The binder covers a surface of β-strands and adjoining loops on the RCK C-terminal domain of STH2172, an uncharacterized transporter from Symbiobacterium thermophilum. It is a nanobody (VHH), and both chains are numbered sequentially, not by an antibody scheme. All structures and binding effects described here are computed predictions, not measurements.

Target sequence: RTLKDVPGVSPEITCWTLRVCRPKAFGRTVRDLVAEHRLQVVFGRIRRGDHADVVSWETHLEEGDLVTAVGPVEELERAAQVIGC

Starting binder sequence: EVQLLESGGGLVQPGGSLRLSCAASGFTSDYYYSSWVRQAPGKGPEWVSGILSDGSYIYYADSVKGRFTISRDNSKNTLYLQMNSLRAEDTAVYYCARFDLSNVERPSEYRGQGTLVTVSS

Modelled complex:
Amino acid sequence: RTLKDVPGVSPEITCWTLRVCRPKAFGRTVRDLVAEHRLQVVFGRIRRGDHADVVSWETHLEEGDLVTAVGPVEELERAAQVIGC
Amino acid sequence: EVQLLESGGGLVQPGGSLRLSCAASGFTSDYYYSSWVRQAPGKGPEWVSGILSDGSYIYYADSVKGRFTISRDNSKNTLYLQMNSLRAEDTAVYYCARFDLSNVERPSEYRGQGTLVTVSS
Repeated sequence: RTLKDVPGVSPEITCWTLRVCRPKAFGRTVRDLVAEHRLQVVFGRIRRGDHADVVSWETHLEEGDLVTAVGPVEELERAAQVIGC
Repeated sequence: EVQLLESGGGLVQPGGSLRLSCAASGFTSDYYYSSWVRQAPGKGPEWVSGILSDGSYIYYADSVKGRFTISRDNSKNTLYLQMNSLRAEDTAVYYCARFDLSNVERPSEYRGQGTLVTVSS
């Protein structure tokens, strides 16, 4: 069991894995993208090929990276429009 | 089986304080994001605060900044929310949530049953 539906409870905060596929994100740092777009998500781990690492403010996003993000669904949708698919 | 159990809720007067706890059992990942979510009567859920398992990436909603403090004790597998200067609008059921981030392709979420906080004169 990872989540239960009960009256009055909504899974509005969740975690998505985003693949970096938007050219405007390529080569940008997490710091700059979060600040520019005012994203209210927390990035977790990034995977590039066989290597995975913890995301930091200085992490650069590149085409094909997989990155986890936690936040409200609306903010995750906004992050996907900026970064990926 | 992973279980999250919230405690510490109750009835308090405006301006008062409460400390919420969330004890996790059966959870073994060392890379996870913990958060508090609240849902007031008749409203949608609101992300209140969060913290990464290493203590970084601390988040507070604007409505609680300066009044609430999130913390954790990894040796007790427990998350805390210190709530000060409580207001009537803080009345809600408070849930803890934990997102296991150790697998980038298949993260998983766990959520407790909630603890009620009522702020009333």

Each mutant is compared with the parent sequence, the best design up to that point. Edits always refer to the binder.

After L101I in CDR3, the binder is predicted to bind about as before. The new isoleucine rests against target G44 and T68, but the starting design cannot be placed reliably on the target, so there are no earlier contacts to compare. The edit is not kept.

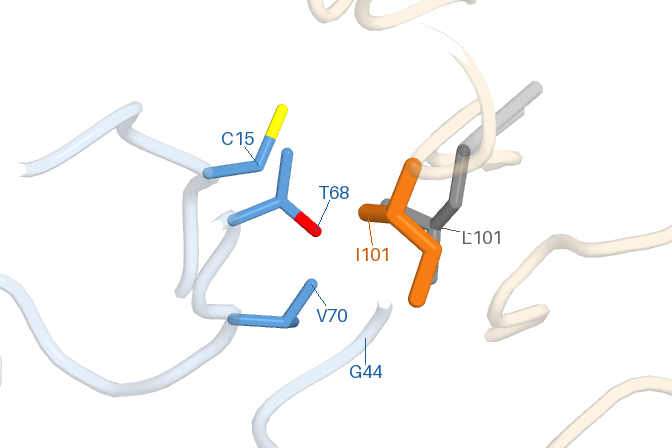
L101I, with the old side chain in gray, the new one in orange, and target C15, G44, T68 and V70 in blue. In every panel, a dashed line is a polar contact in that particular model; the description keeps to bonds found in a majority of the models.

With L52N/L101I/S102D, predicted affinity for the target improves. N52 in CDR2 hydrogen-bonds to the backbone of target V55, while in CDR3 I101 lies against target G44 and D102 forms a salt bridge with target R45. Since L101I alone makes little difference, the polar edits plausibly help to anchor the binder, although this mutant does not separate their effects. All three edits enter the parent sequence.

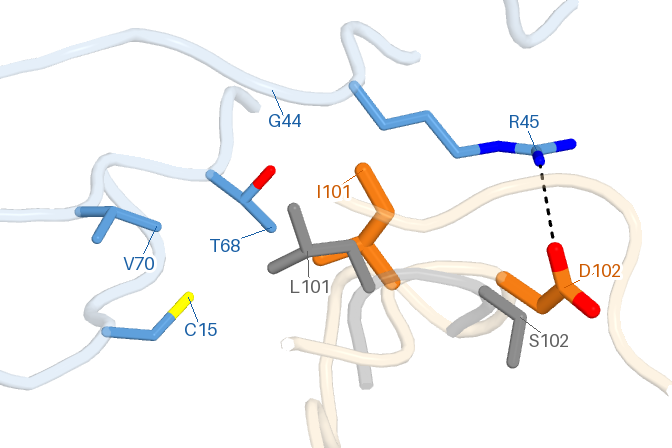
L101I/S102D beside target C15, G44, R45, T68 and V70.

Y57L in CDR2 raises binding, according to the model. The tyrosine touches target V30, V42, F43, S56 and W57; the leucine gives up V30 and V42 but adds V55. Binder S53 also meets target V54, and binder E105 reaches target R47. A smaller hydrophobic side chain may let CDR2 settle closer to this target loop. The edit is carried forward.

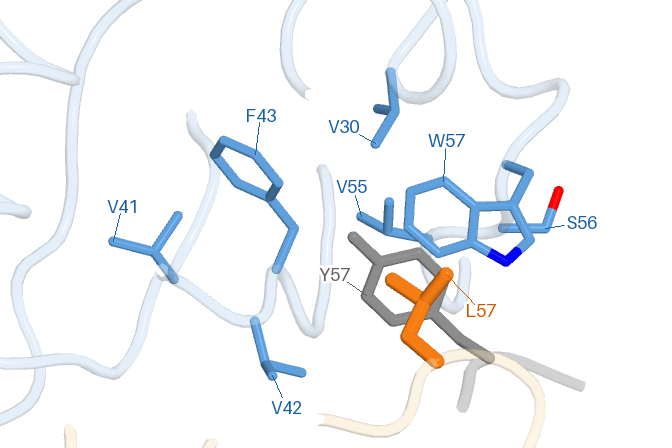
Y57L among target V30, V42, F43, V55, S56 and W57.

After the reversion I101L, binding is expected to stay about the same. Both isomers contact target G44, R45 and T68, and the backbone of L101 adds a hydrogen bond to R45. Binder L57 gains target V42, while binder Y33 loses target C15, F43 and its hydrogen bond to the V42 backbone. Side-chain branching at position 101 appears to matter little, and the parent sequence keeps I101.

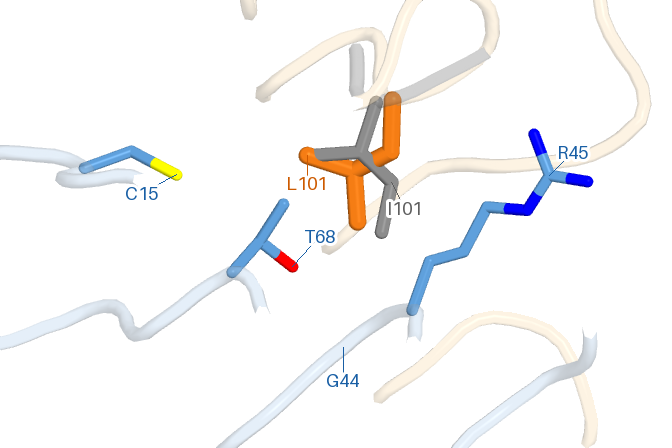
I101L with target C15, G44, R45 and T68.

For the reversion N52L, predicted affinity worsens sharply. Leucine cannot make the asparagine's side-chain hydrogen bond to the backbone of target V55, and it only grazes target V54. The binder shifts, and its Y33 again loses those interactions with target C15, V42 and F43. A salt bridge from binder D102 to target R45 and contact between binder L57 and target V42 do not compensate. N52 probably helps to position CDR2, and it stays.

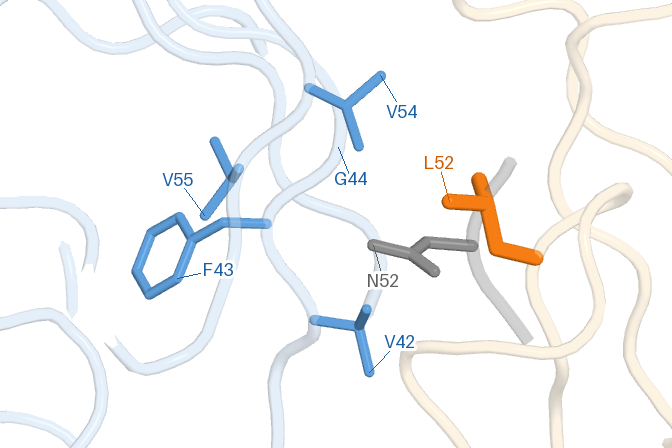
N52L near target V42, F43, G44, V54 and V55.

With S53Q in CDR2, modelled binding drops steeply. Glutamine retains the serine's contact with target V54 and adds a hydrogen bond to the backbone of target G44. However, binder Y31 leaves target V54, and binder Y33 loses target F43 and its bond to the V42 backbone. The longer side chain may crowd neighbouring CDR1. The parent sequence is unchanged.

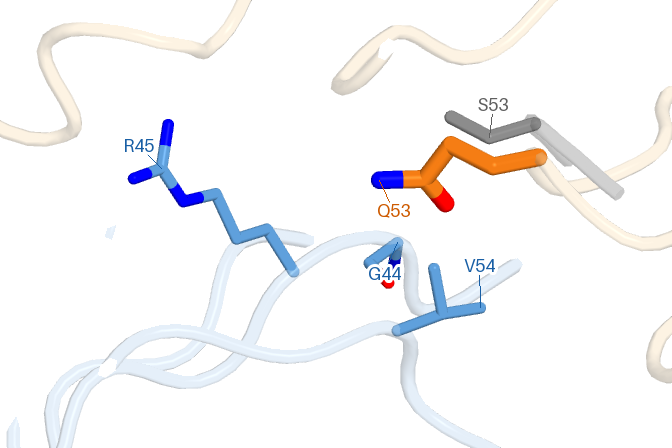
S53Q next to target G44, R45 and V54.

After L57W, the binder is predicted to bind far more loosely. Tryptophan keeps the leucine's partners, adds target V30 and V42, and hydrogen-bonds to the backbone of target V55. Binder D102 and E109 gain polar contacts with target R45 and T14, respectively. Binder Y33 loses contacts, but the same ones disappear in the neutral I101L mutant, so the contacts explain the result poorly. Taken with Y57L, it suggests that aromatic rings are too bulky here. L57 remains.

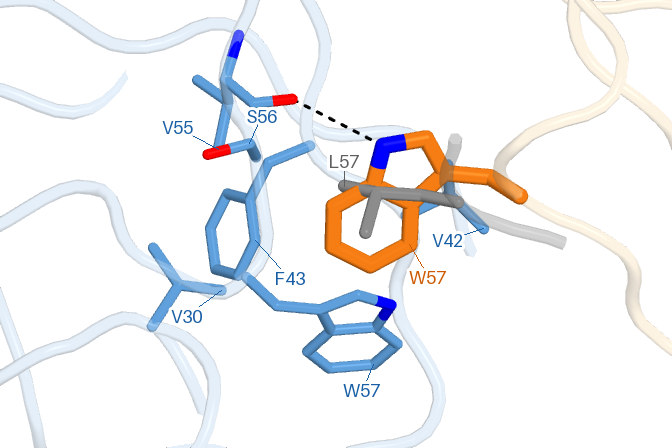
Binder edit L57W with target V30, V42, F43, V55, S56 and W57.

For E109L in CDR3, computed affinity worsens. The glutamate brushes target I13 and T14, whereas the leucine lies just within reach of target L3, K4 and D5. Binder Y110 and R111 pick up target T2 and P11, respectively, and binder S53 loses target V54. A hydrophobic side chain probably finds too little to bury at this rim. The edit is dropped.

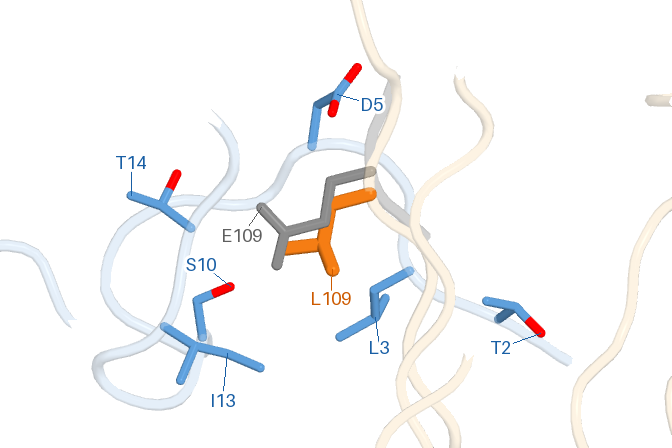
E109L with target T2, L3, D5, S10, I13 and T14.

P107N in CDR3 lowers binding in the model. Either residue touches target C15, but the binder loses contacts from S53 to target V54, I101 to target G44 and E105 to target R47, while its Y59 gains target V42. These scattered changes suggest that the rigid proline holds CDR3 in a useful shape. The parent sequence retains P107.

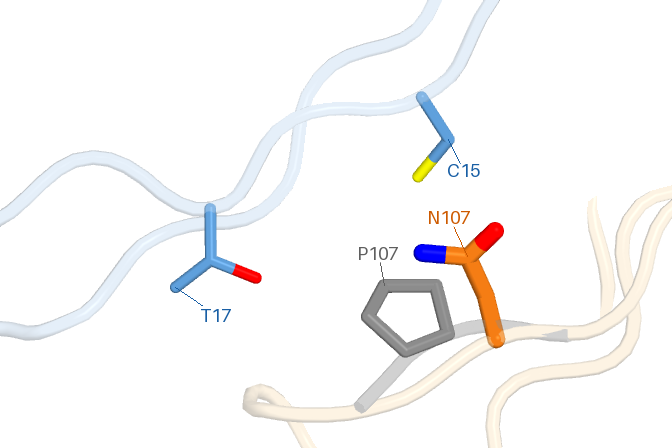
P107N beside target C15 and T17.

After N52I, binding is expected to be much weaker. Isoleucine leans on target V42 and forfeits the hydrogen bond to the target V55 backbone. Binder Y31 gains target G44 and binder L57 gains target V42, while binder Y33 loses the same interactions as in N52L. Both hydrophobic replacements thus point to a need for a polar partner for the target backbone. N52 is kept.

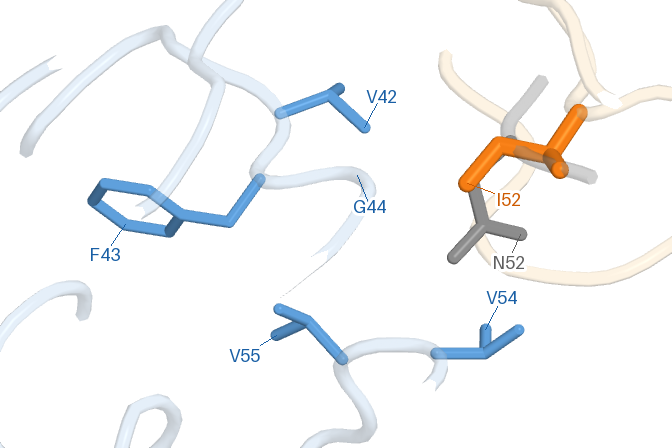
N52I near target V42, F43, G44, V54 and V55.

With Y33I/F99L/E109A, predicted affinity declines. In CDR1, I33 touches only target V42 and V70 and lacks the tyrosine's hydrogen bonds. In CDR3, L99 keeps target C15 and V70 but loses I13 and T14, and A109 meets target V9 instead of skimming I13 and T14. Framework residues V37 and W47 lose target I13 and V41, respectively, although binder Y31 and S56 find new contacts. The loss cannot be assigned to one edit, and the combination is not adopted.

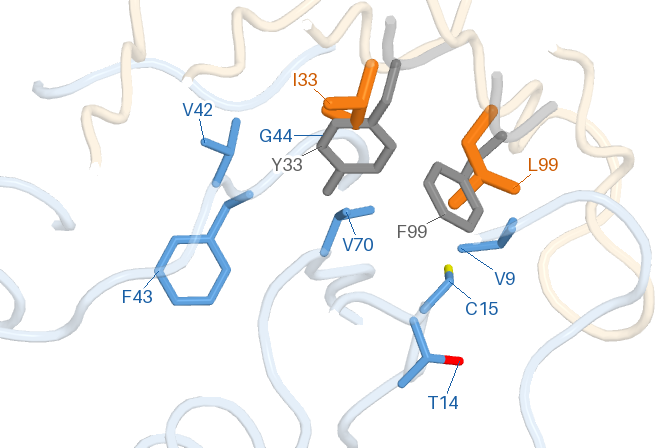
Y33I/F99L with target V9, T14, C15, V42, F43, G44 and V70.

With Y33I alone, modelled binding rises. The tyrosine contacts target C15, V42, F43, G44, T68, A69 and V70, with hydrogen bonds to the backbone there and to T68. Isoleucine simply sits against target V42, G44 and V70. The shrinking contacts do not explain the gain; possibly a compact aliphatic group fits between the valines with less strain and no hydroxyl to bury. Y33I joins the parent sequence, and the preceding loss probably stems from F99L, E109A or their combination with it.

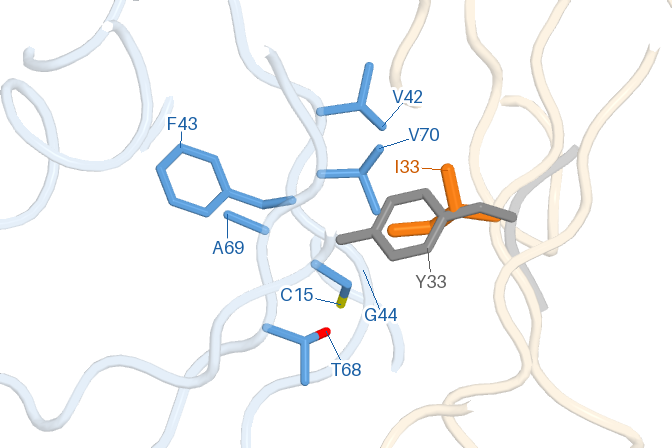
Y33I against target C15, V42, F43, G44, T68, A69 and V70.

After E109D, the binder is predicted to bind more tightly. The glutamate makes only glancing contact with target I13, and the aspartate has no persistent target partner, but binder R111 gains a hydrogen bond to the I13 backbone. The benefit is probably indirect: a shorter side chain may make room while preserving the charge that E109L removes. The edit is kept.

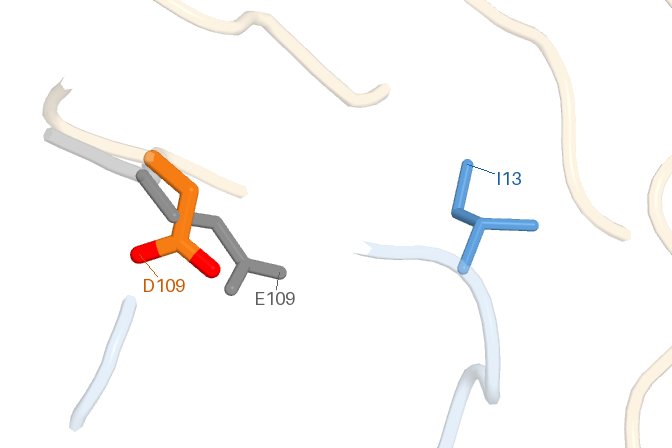
E109D near target I13.

For S29A/I101D, predicted affinity improves. Position 29 in CDR1 has no lasting target contact before or after. D101 gives up the isoleucine's contact with target G44 but stays against R45 and T68 and hydrogen-bonds to both, including the R45 backbone. Binder N52 loses interactions with target F43 and G44. An acidic residue plausibly suits the arginine and threonine better than either aliphatic isomer, although a contribution from S29A cannot be excluded. Both edits pass into the parent sequence.

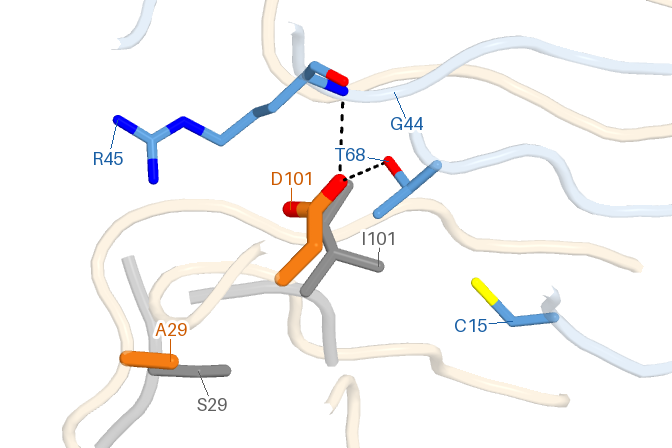
S29A/I101D with target C15, G44, R45 and T68.

L57R reduces binding, according to the model. Leucine covers target F43, V55, S56 and W57, whereas arginine reaches only target V42 and W57. Binder S56 loses its hydrogen bonds to target V55 and W57, and binder S53 leaves target V54. A long, charged side chain appears to loosen CDR2 from this largely hydrophobic patch. The edit is not retained.

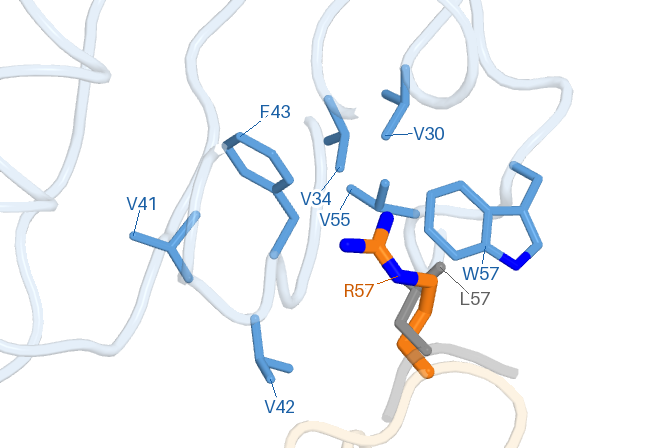
L57R among target V30, V34, V41, V42, F43, V55 and W57.

After F99K in CDR3, the binder is expected to bind more loosely. Lysine touches the same target residues as phenylalanine, namely I13, T14, C15 and V70, and binder V104 gains target T68, so lost contacts are not the explanation. The cost may come from placing a charge on a mostly nonpolar surface. F99 stays.

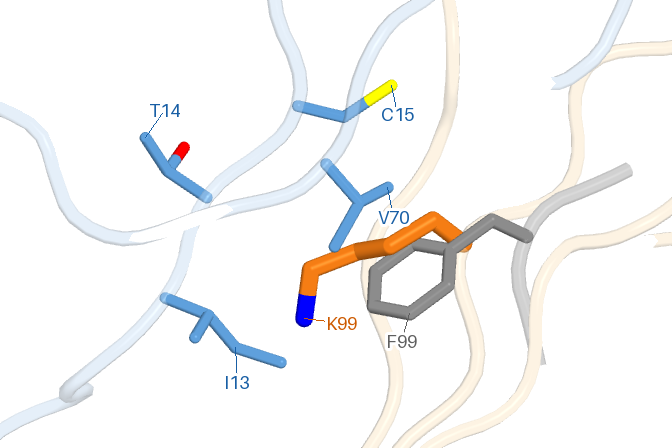
F99K against target I13, T14, C15 and V70.

The best design overall carries S29A/Y33I/L52N/Y57L/L101D/S102D/E109D relative to the start. It is predicted to bind far better than the starting binder, and its interface is modelled with confidence.

Final binder sequence: EVQLLESGGGLVQPGGSLRLSCAASGFTADYYISSWVRQAPGKGPEWVSGINSDGSLIYYADSVKGRFTISRDNSKNTLYLQMNSLRAEDTAVYYCARFDDDNVERPSDYRGQGTLVTVSS

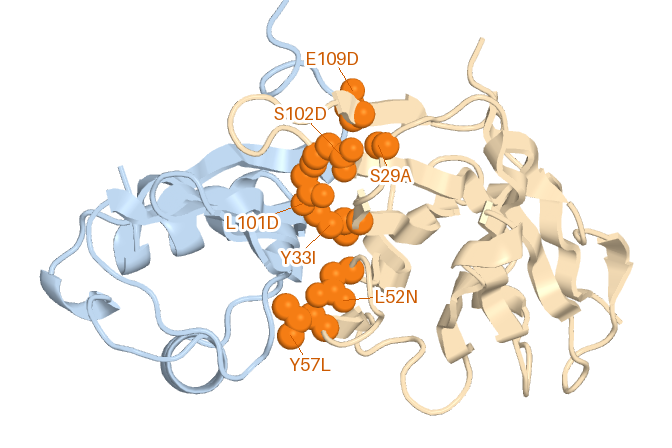
The whole final complex, with the target in pale blue, the binder in pale orange and side chains that differ from the start as orange spheres.

The predictions favor a binder that combines closely fitted hydrophobic side chains with hydrogen bonds to the target backbone. On the nonpolar strand surface, they prefer isoleucine at binder position 33, against target V42, G44 and V70, and phenylalanine at 99, over target I13, T14, C15 and V70. Framework V37 and W47 extend this contact, though neither is varied. In CDR2, they favor asparagine at 52 for the target V55 backbone, a small serine at 53 beside target V54, and leucine at 57 against target F43 and V55 to W57. In CDR3, they favor proline at 107, a short acidic residue at 109, and aspartates at 101 and 102 facing target R45, although those two are tested only alongside other edits.

The changes to avoid, by these predictions, are hydrophobic residues at binder position 52, a long glutamine at 53, aromatic rings or arginine at 57, lysine at 99, asparagine at 107 and leucine at 109. Added contacts alone are a poor guide on this surface: at positions 33 and 57, the compact aliphatic side chain touches less of the target than the aromatic one, yet is predicted to bind better.